Designing a nanobody against a PilZ domain

The target is a PilZ domain-containing protein, shown as a sequence that may cover just one of its domains. The binder is a nanobody of 114 residues.

Target: MIEKRAAQRHRVFKGGTITFESSGISCTVRNMSAGGAAIDLDTPVTLPQSFTLSIARDDFVRNCRTVWRSDKRVGLAFVQ

Starting nanobody: QVQLVESGGGLVQVGGSLRLSCVVSGSTFRGSFVGWYRQAPGKRREMVADIFSSDLTSYAGSVKGRFTISRDNAKKTSYLQMNNVKPEDTGVYYCRLDNYGGYWGQGTQVTVSS

The site spans target loops and strands around His10, Met32 and Ala34, and the stretch from Arg57 to Arg62. Numbering runs sequentially along each chain, not by an antibody scheme. Every structure here is a computed model, and every binding outcome a prediction rather than a measurement. Each candidate carries substitutions in the current lead, initially the starting nanobody.

Problem: With leucine 56 to glycine, does the binder become less sticky toward the target?

Solution: Yes, it is predicted to be less sticky. Leu56, in the binder's CDR2 loop, rests against target His10, Val12 and Met32. Glycine has no side chain to cover that partly greasy patch, which may be why no reliable pose emerges.

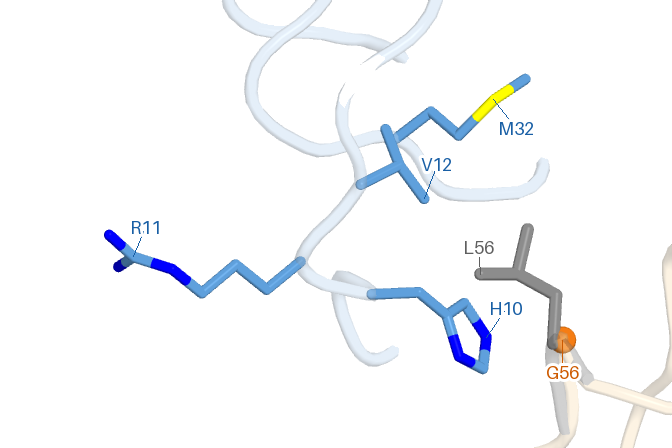
Leucine 56 to glycine overlaid on the lead's pose, with the old side chain gray, the new residue orange, and target His10, Arg11, Val12 and Met32 blue. In every panel, a dashed line is a polar contact in that particular model; the text goes by what most predictions agree on, which may be fewer bonds.

Problem: Should the candidate with glycine 31 to lysine bind worse than the current lead?

Solution: Yes, it is expected to bind worse. Gly31, in CDR1, hydrogen-bonds through its backbone to target Arg62. So close an approach may leave little room for a side chain, and the lysine variant's placement is uncertain.

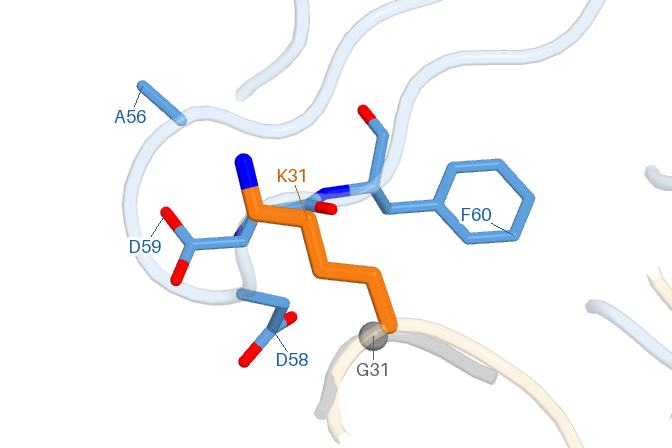
Glycine 31 to lysine overlaid on the lead's pose, near target Ala56, Asp58, Asp59 and Phe60.

Problem: Does phenylalanine 52 to histidine lose or gain affinity?

Solution: It loses predicted affinity. Phe52, in CDR2, lies against target Asp58 and Phe60. Histidine keeps a ring but is more polar, probably a poorer partner for Phe60, though the model is too unsure to show this.

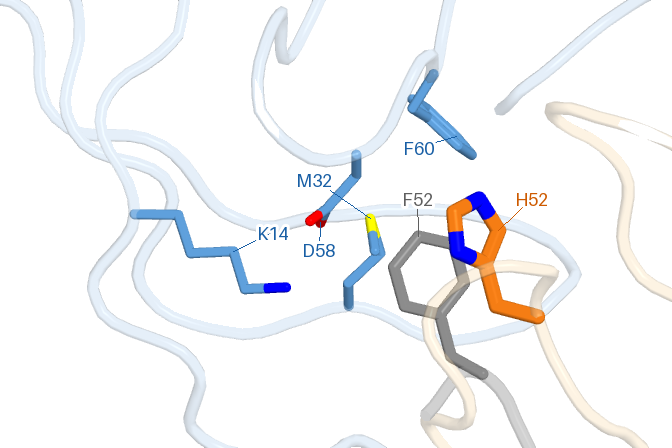
Phenylalanine 52 to histidine, with target Lys14, Met32, Asp58 and Phe60.

Problem: Should we prioritize phenylalanine 33 to tyrosine?

Solution: No, predicted binding falls. Phe33, in CDR1, sits on target Met32, Ser33 and Ala34. Tyrosine adds only a hydroxyl, yet the pose becomes doubtful, suggesting that this spot lacks room or a hydrogen-bond partner for it.

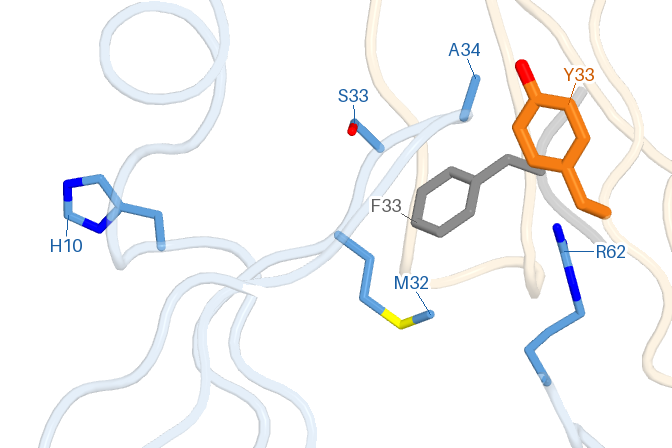
Phenylalanine 33 to tyrosine, with target His10, Met32, Ser33, Ala34 and Arg62.

Problem: Can we combine arginine 30 to asparagine, serine 32 to alanine and phenylalanine 33 to tyrosine without losing binding?

Solution: No, binding is expected to drop. In the lead's CDR1, Arg30 forms a salt bridge with target Asp59 and a hydrogen bond to the backbone of target Arg57, while Ser32 only brushes target Arg62. Asparagine removes the charge, but the tyrosine is already unfavorable alone, so we cannot apportion blame for the unsettled model.

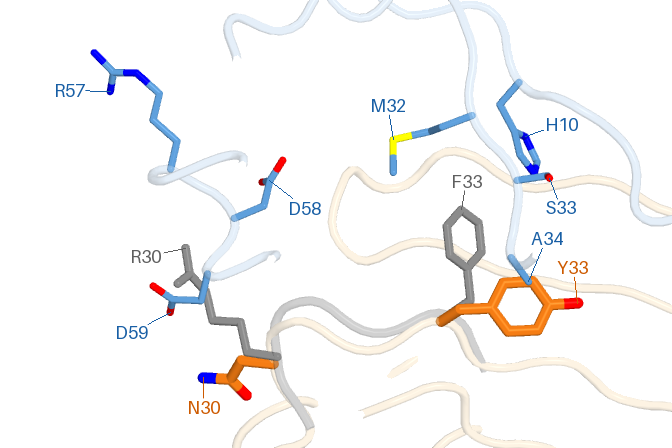
Phenylalanine 33 to tyrosine and arginine 30 to asparagine overlaid on the lead's pose, near target His10, Met32 to Ala34 and Arg57 to Asp59.

Problem: Does leucine 56 to glutamine make the binder less sticky?

Solution: Yes, less sticky by prediction, with no dependable pose. Glutamine offers similar bulk but brings a polar amide toward target Val12 and Met32. Taken with the glycine result, this suggests that the position needs hydrophobic character as well as size.

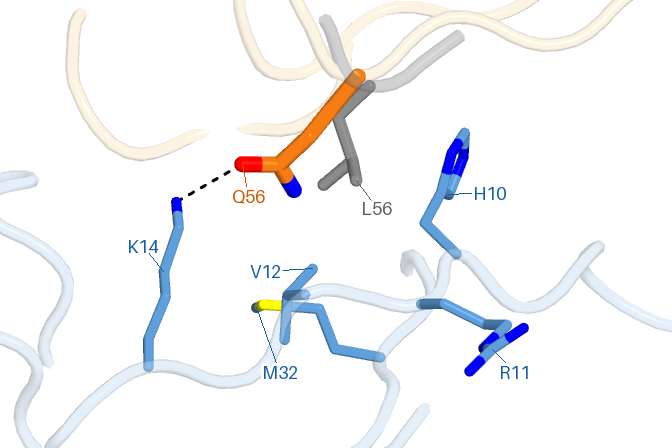
Leucine 56 to glutamine, with target His10, Arg11, Val12, Lys14 and Met32.

Problem: Should arginine 30 to glycine bind worse than the current lead?

Solution: Yes, the prediction is worse, and the docking uncertain. Glycine can neither pair with target Asp59 nor reach the backbone of target Arg57. Tested alone, this substitution suggests that the long, positive side chain helps anchor CDR1.

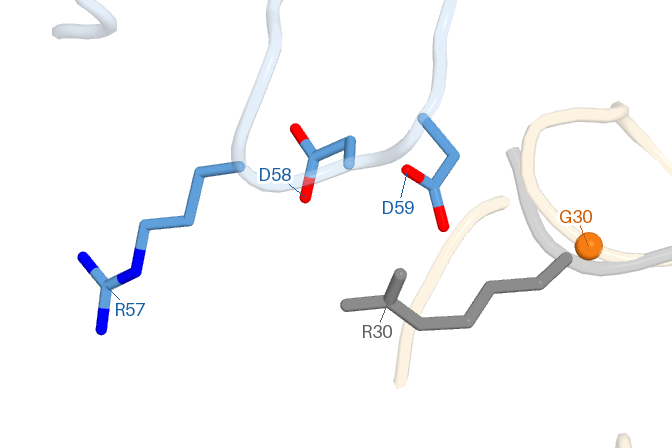
Arginine 30 to glycine, with target Arg57, Asp58 and Asp59.

Problem: Together, do glycine 31 to glutamate, leucine 56 to arginine and threonine 57 to lysine lose or gain affinity?

Solution: They lose predicted affinity. Charges replace the closely fitting Gly31, the hydrophobic Leu56, and Thr57, a CDR2 residue that grazes target His10. Crowding or burying a charge could each be costly, but without a trustworthy pose or separate tests, the cause stays open.

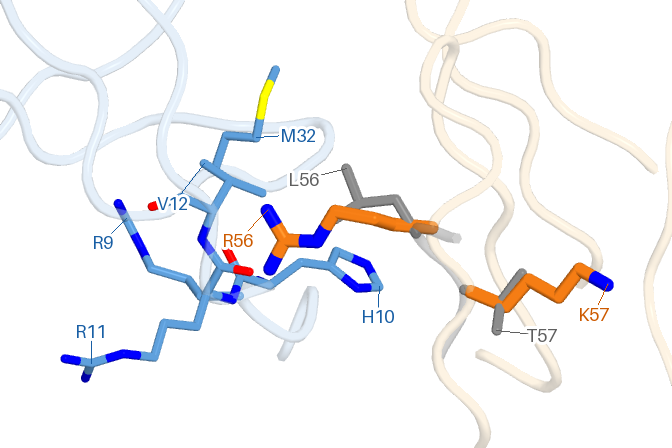
Leucine 56 to arginine and threonine 57 to lysine overlaid on the lead's pose, near target Arg9 to Val12 and Met32.

Problem: Does glycine 102 to leucine deserve priority?

Solution: No, computed binding falls. Gly102, in CDR3, scarcely meets target Gln80, so contacts do not explain why the leucine variant lacks a clear pose. Glycine's flexibility may matter to this version of the loop.

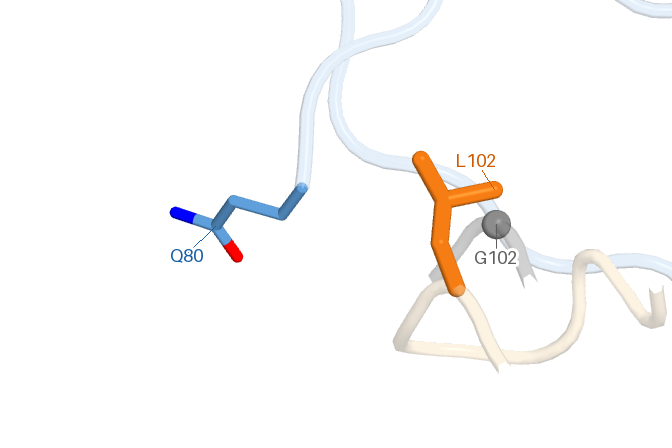
Glycine 102 to leucine, with target Gln80.

Problem: Can we order threonine 57 to asparagine without worrying about binding?

Solution: Yes, predicted binding holds about steady. Both small polar residues merely skim target His10. Binder Asn99 loses its backbone hydrogen bond to target Arg62, at no evident cost. The starting nanobody remains the current lead.

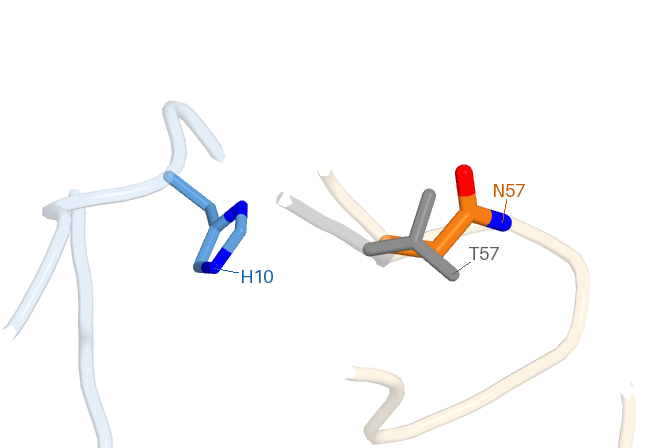
Threonine 57 to asparagine, with target His10.

Problem: With glycine 102 to aspartate, is the binder less sticky?

Solution: Yes, it is modelled as less sticky, with no convincing placement. A charged side chain, like a greasy one, fares poorly near target Gln80 in this lead, again perhaps through the shape of CDR3.

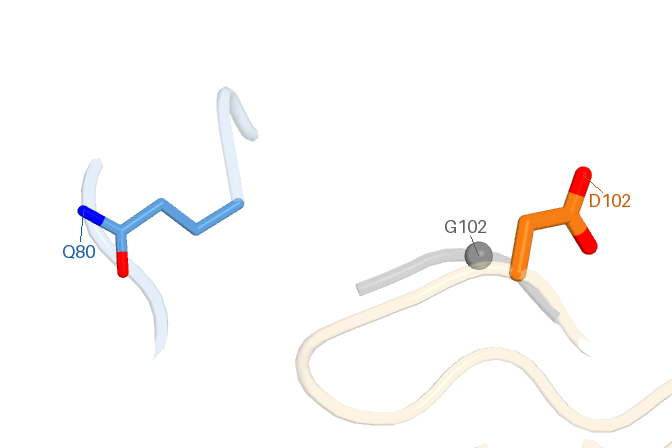
Glycine 102 to aspartate, with target Gln80.

Problem: Should we expect glycine 31 to histidine to bind worse than the current lead?

Solution: Yes, worse binding is predicted. The pose is unreliable, but a ring plausibly crowds the spot where the binder's backbone meets target Arg62, as lysine may have done.

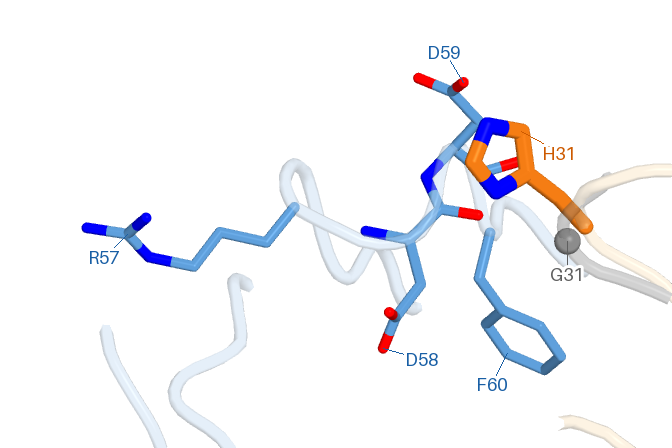
Glycine 31 to histidine overlaid on the lead's pose, near target Arg57 to Phe60.

Problem: Does tyrosine 100 to glycine lose or gain affinity?

Solution: It gains predicted affinity and becomes the current lead. Tyr100, in CDR3, leans on target Val61, whereas glycine only grazes target Arg62 and Gln80. Binder Asn99 loses its backbone bond to target Arg62, but binder Arg44 gains a salt bridge with target Glu3, and binder Trp104 settles against target Ile2. Removing the ring may let the nanobody sit more comfortably.

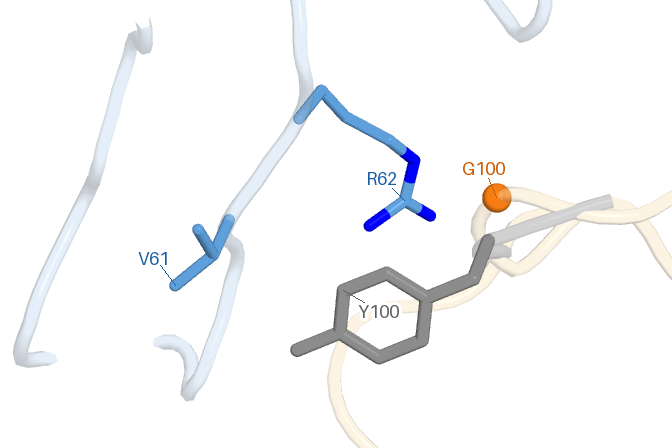
Tyrosine 100 to glycine, with target Val61 and Arg62.

Problem: With Gly100 in place, should we prioritize threonine 57 to asparagine?

Solution: Yes, predicted binding rises, and this candidate becomes the current lead. Position 57 still hardly touches target His10, and binder Arg44 loses its bridge to target Glu3, so the contacts do not explain the gain. A substitution that is neutral in one background can help in another.

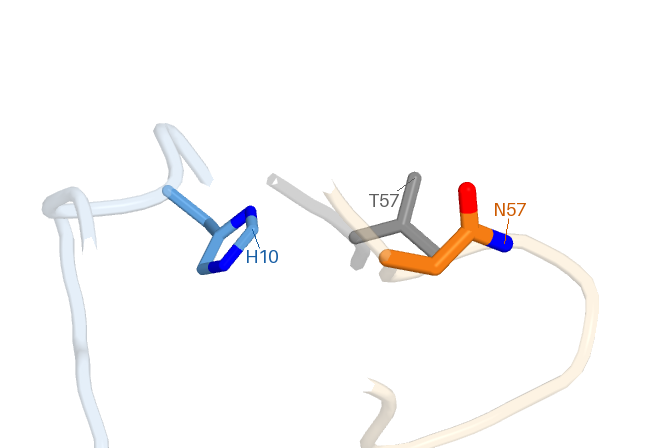
Threonine 57 to asparagine in the Gly100 lead, with target His10.

Problem: Can we order serine 53 to leucine without risking binding?

Solution: No, binding is expected to drop sharply. Ser53, in CDR2, has no lasting contact with the target, and the leucine variant finds no secure pose. Perhaps the larger side chain cannot fit while its neighbors stay as they are.

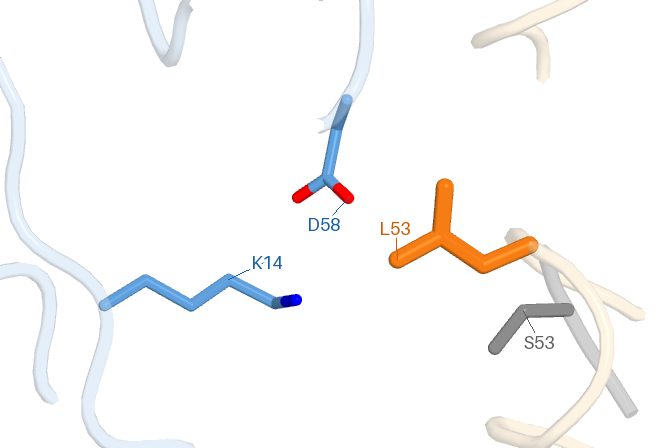
Serine 53 to leucine overlaid on the lead's pose, near target Lys14 and Asp58.

Problem: Does phenylalanine 52 to leucine leave the binder less sticky?

Solution: Yes, it is predicted to be less sticky. Leucine touches the same target residues as the ring now does: Met32, Asp58 and Phe60. The pose shifts, bringing binder Phe33 onto target Phe60, binder Leu56 onto target Lys14, and binder Asp55 into a salt bridge with that lysine. Despite these additions, leucine alone may fill the ring's space less well.

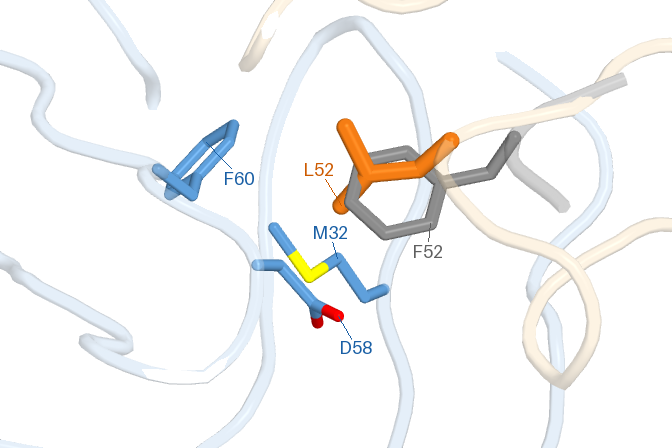
Phenylalanine 52 to leucine, with target Met32, Asp58 and Phe60.

Problem: Should glycine 31 to serine bind worse than the current lead?

Solution: Yes, it is computed to bind worse. Serine keeps the backbone bond to target Arg62 and adds hydrogen bonds to the backbone of target Asp58 and Asp59, but binder Phe52 loses touch with target Met32. Even a small side chain here may disturb the surrounding packing.

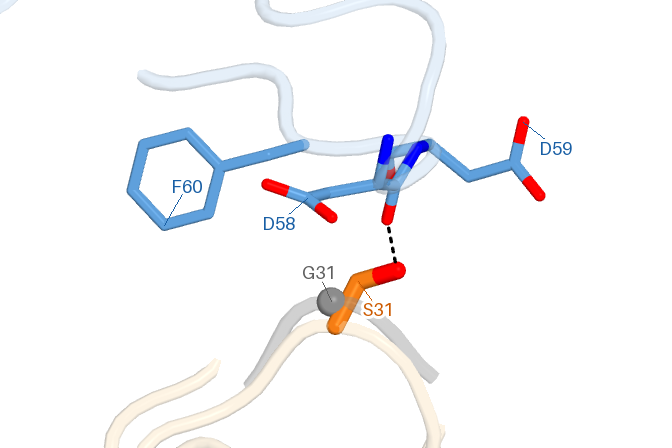
Glycine 31 to serine, with target Asp58, Asp59 and Phe60.

Problem: Do aspartate 50 to glutamine, aspartate 98 to phenylalanine and asparagine 99 to serine together lose or gain affinity?

Solution: They lose a great deal of predicted affinity, leaving the pose unresolved. In the lead, CDR2's Asp50 brushes target Ala7, Gln8 and His10, and CDR3's Asn99 brushes target Arg62. Binder Asp98 rests on target Ala34 and bonds through its backbone to target Arg62. A bulky, uncharged ring could suit that spot poorly, but no substitution is isolated.

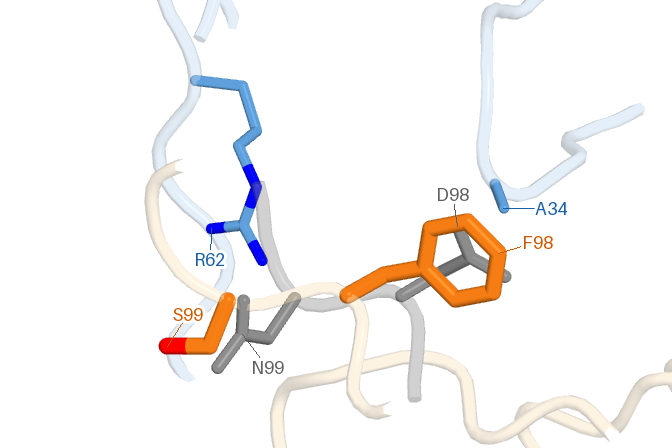
Aspartate 98 to phenylalanine and asparagine 99 to serine, with target Ala34 and Arg62.

Problem: Should we prioritize the combination of phenylalanine 52 to leucine, serine 53 to leucine and glycine 102 to aspartate?

Solution: Yes, predicted binding rises greatly, making this the current lead. The pose shifts. Binder Leu52 now lies on target His10, Met32, Ser33 and Ala34, while Leu53 takes over the old ring's partners, target Met32, Asp58 and Phe60, and adds target Lys14. Binder Asp102 makes no persistent contact.

Elsewhere, binder Phe33 trades target Ser33 for Phe60 and Phe78, and binder Ser58 gains a hydrogen bond to target His10. Binder Gly31 loses its bond to target Arg62, and binder Asp98 leaves target Ala34. Each substitution is unfavorable alone, the aspartate in an earlier background. The leucines may fit only as a pair, but the credit belongs to the whole combination.

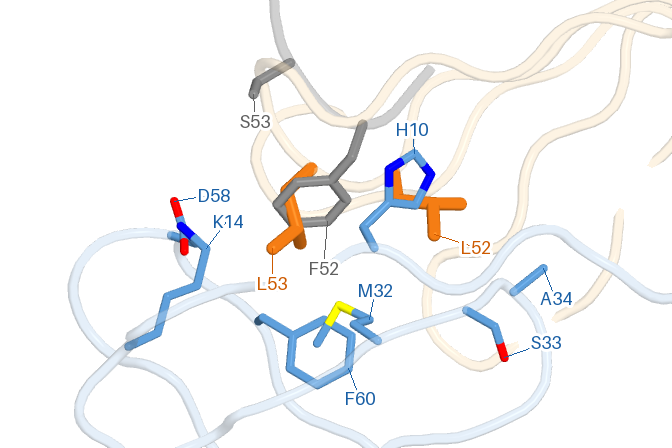
Phenylalanine 52 to leucine and serine 53 to leucine, with target His10, Lys14, Met32 to Ala34, Asp58 and Phe60.

This candidate is the best overall, carrying Leu52, Leu53, Asn57, Gly100 and Asp102. Its interface is confidently modelled, and it is predicted to bind far better than the starting nanobody.

Final nanobody: QVQLVESGGGLVQVGGSLRLSCVVSGSTFRGSFVGWYRQAPGKRREMVADILLSDLNSYAGSVKGRFTISRDNAKKTSYLQMNNVKPEDTGVYYCRLDNGGDYWGQGTQVTVSS

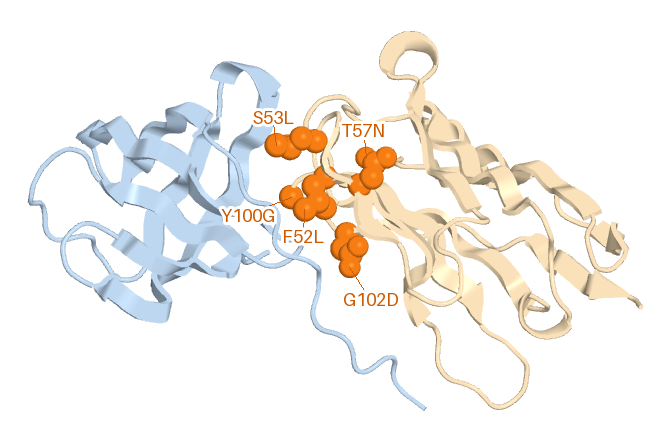
The final complex, with the target pale blue, the binder pale orange and side chains that differ from the start as orange spheres.

What does this target want from a binder? The predictions favor a hydrophobic center. Binder Phe33 covers target Met32, Ala34, Phe60 and Phe78, the leucines at 52 and 53 flank target Met32, and binder Leu56 covers target His10 and Val12.

Around that center, they favor matched polar groups: binder Arg30 reaching target Asp59 and the Arg57 backbone, binder Ser58 hydrogen-bonding to target Gln8 and His10, and binder Asp98 forming a backbone bond and a salt bridge with target Arg62. Glycine is preferred at binder position 31, now bonded backbone to backbone with target Asp58, and over tyrosine at 100. Asparagine helps at 57 once Gly100 is present.

The predictions discourage side chains at binder position 31, polar replacements at 33, 52 or 56, and stripping the side chain from 30 or 56. They also discourage taking Leu52, Leu53 or Asp102 singly, since these are favored only together.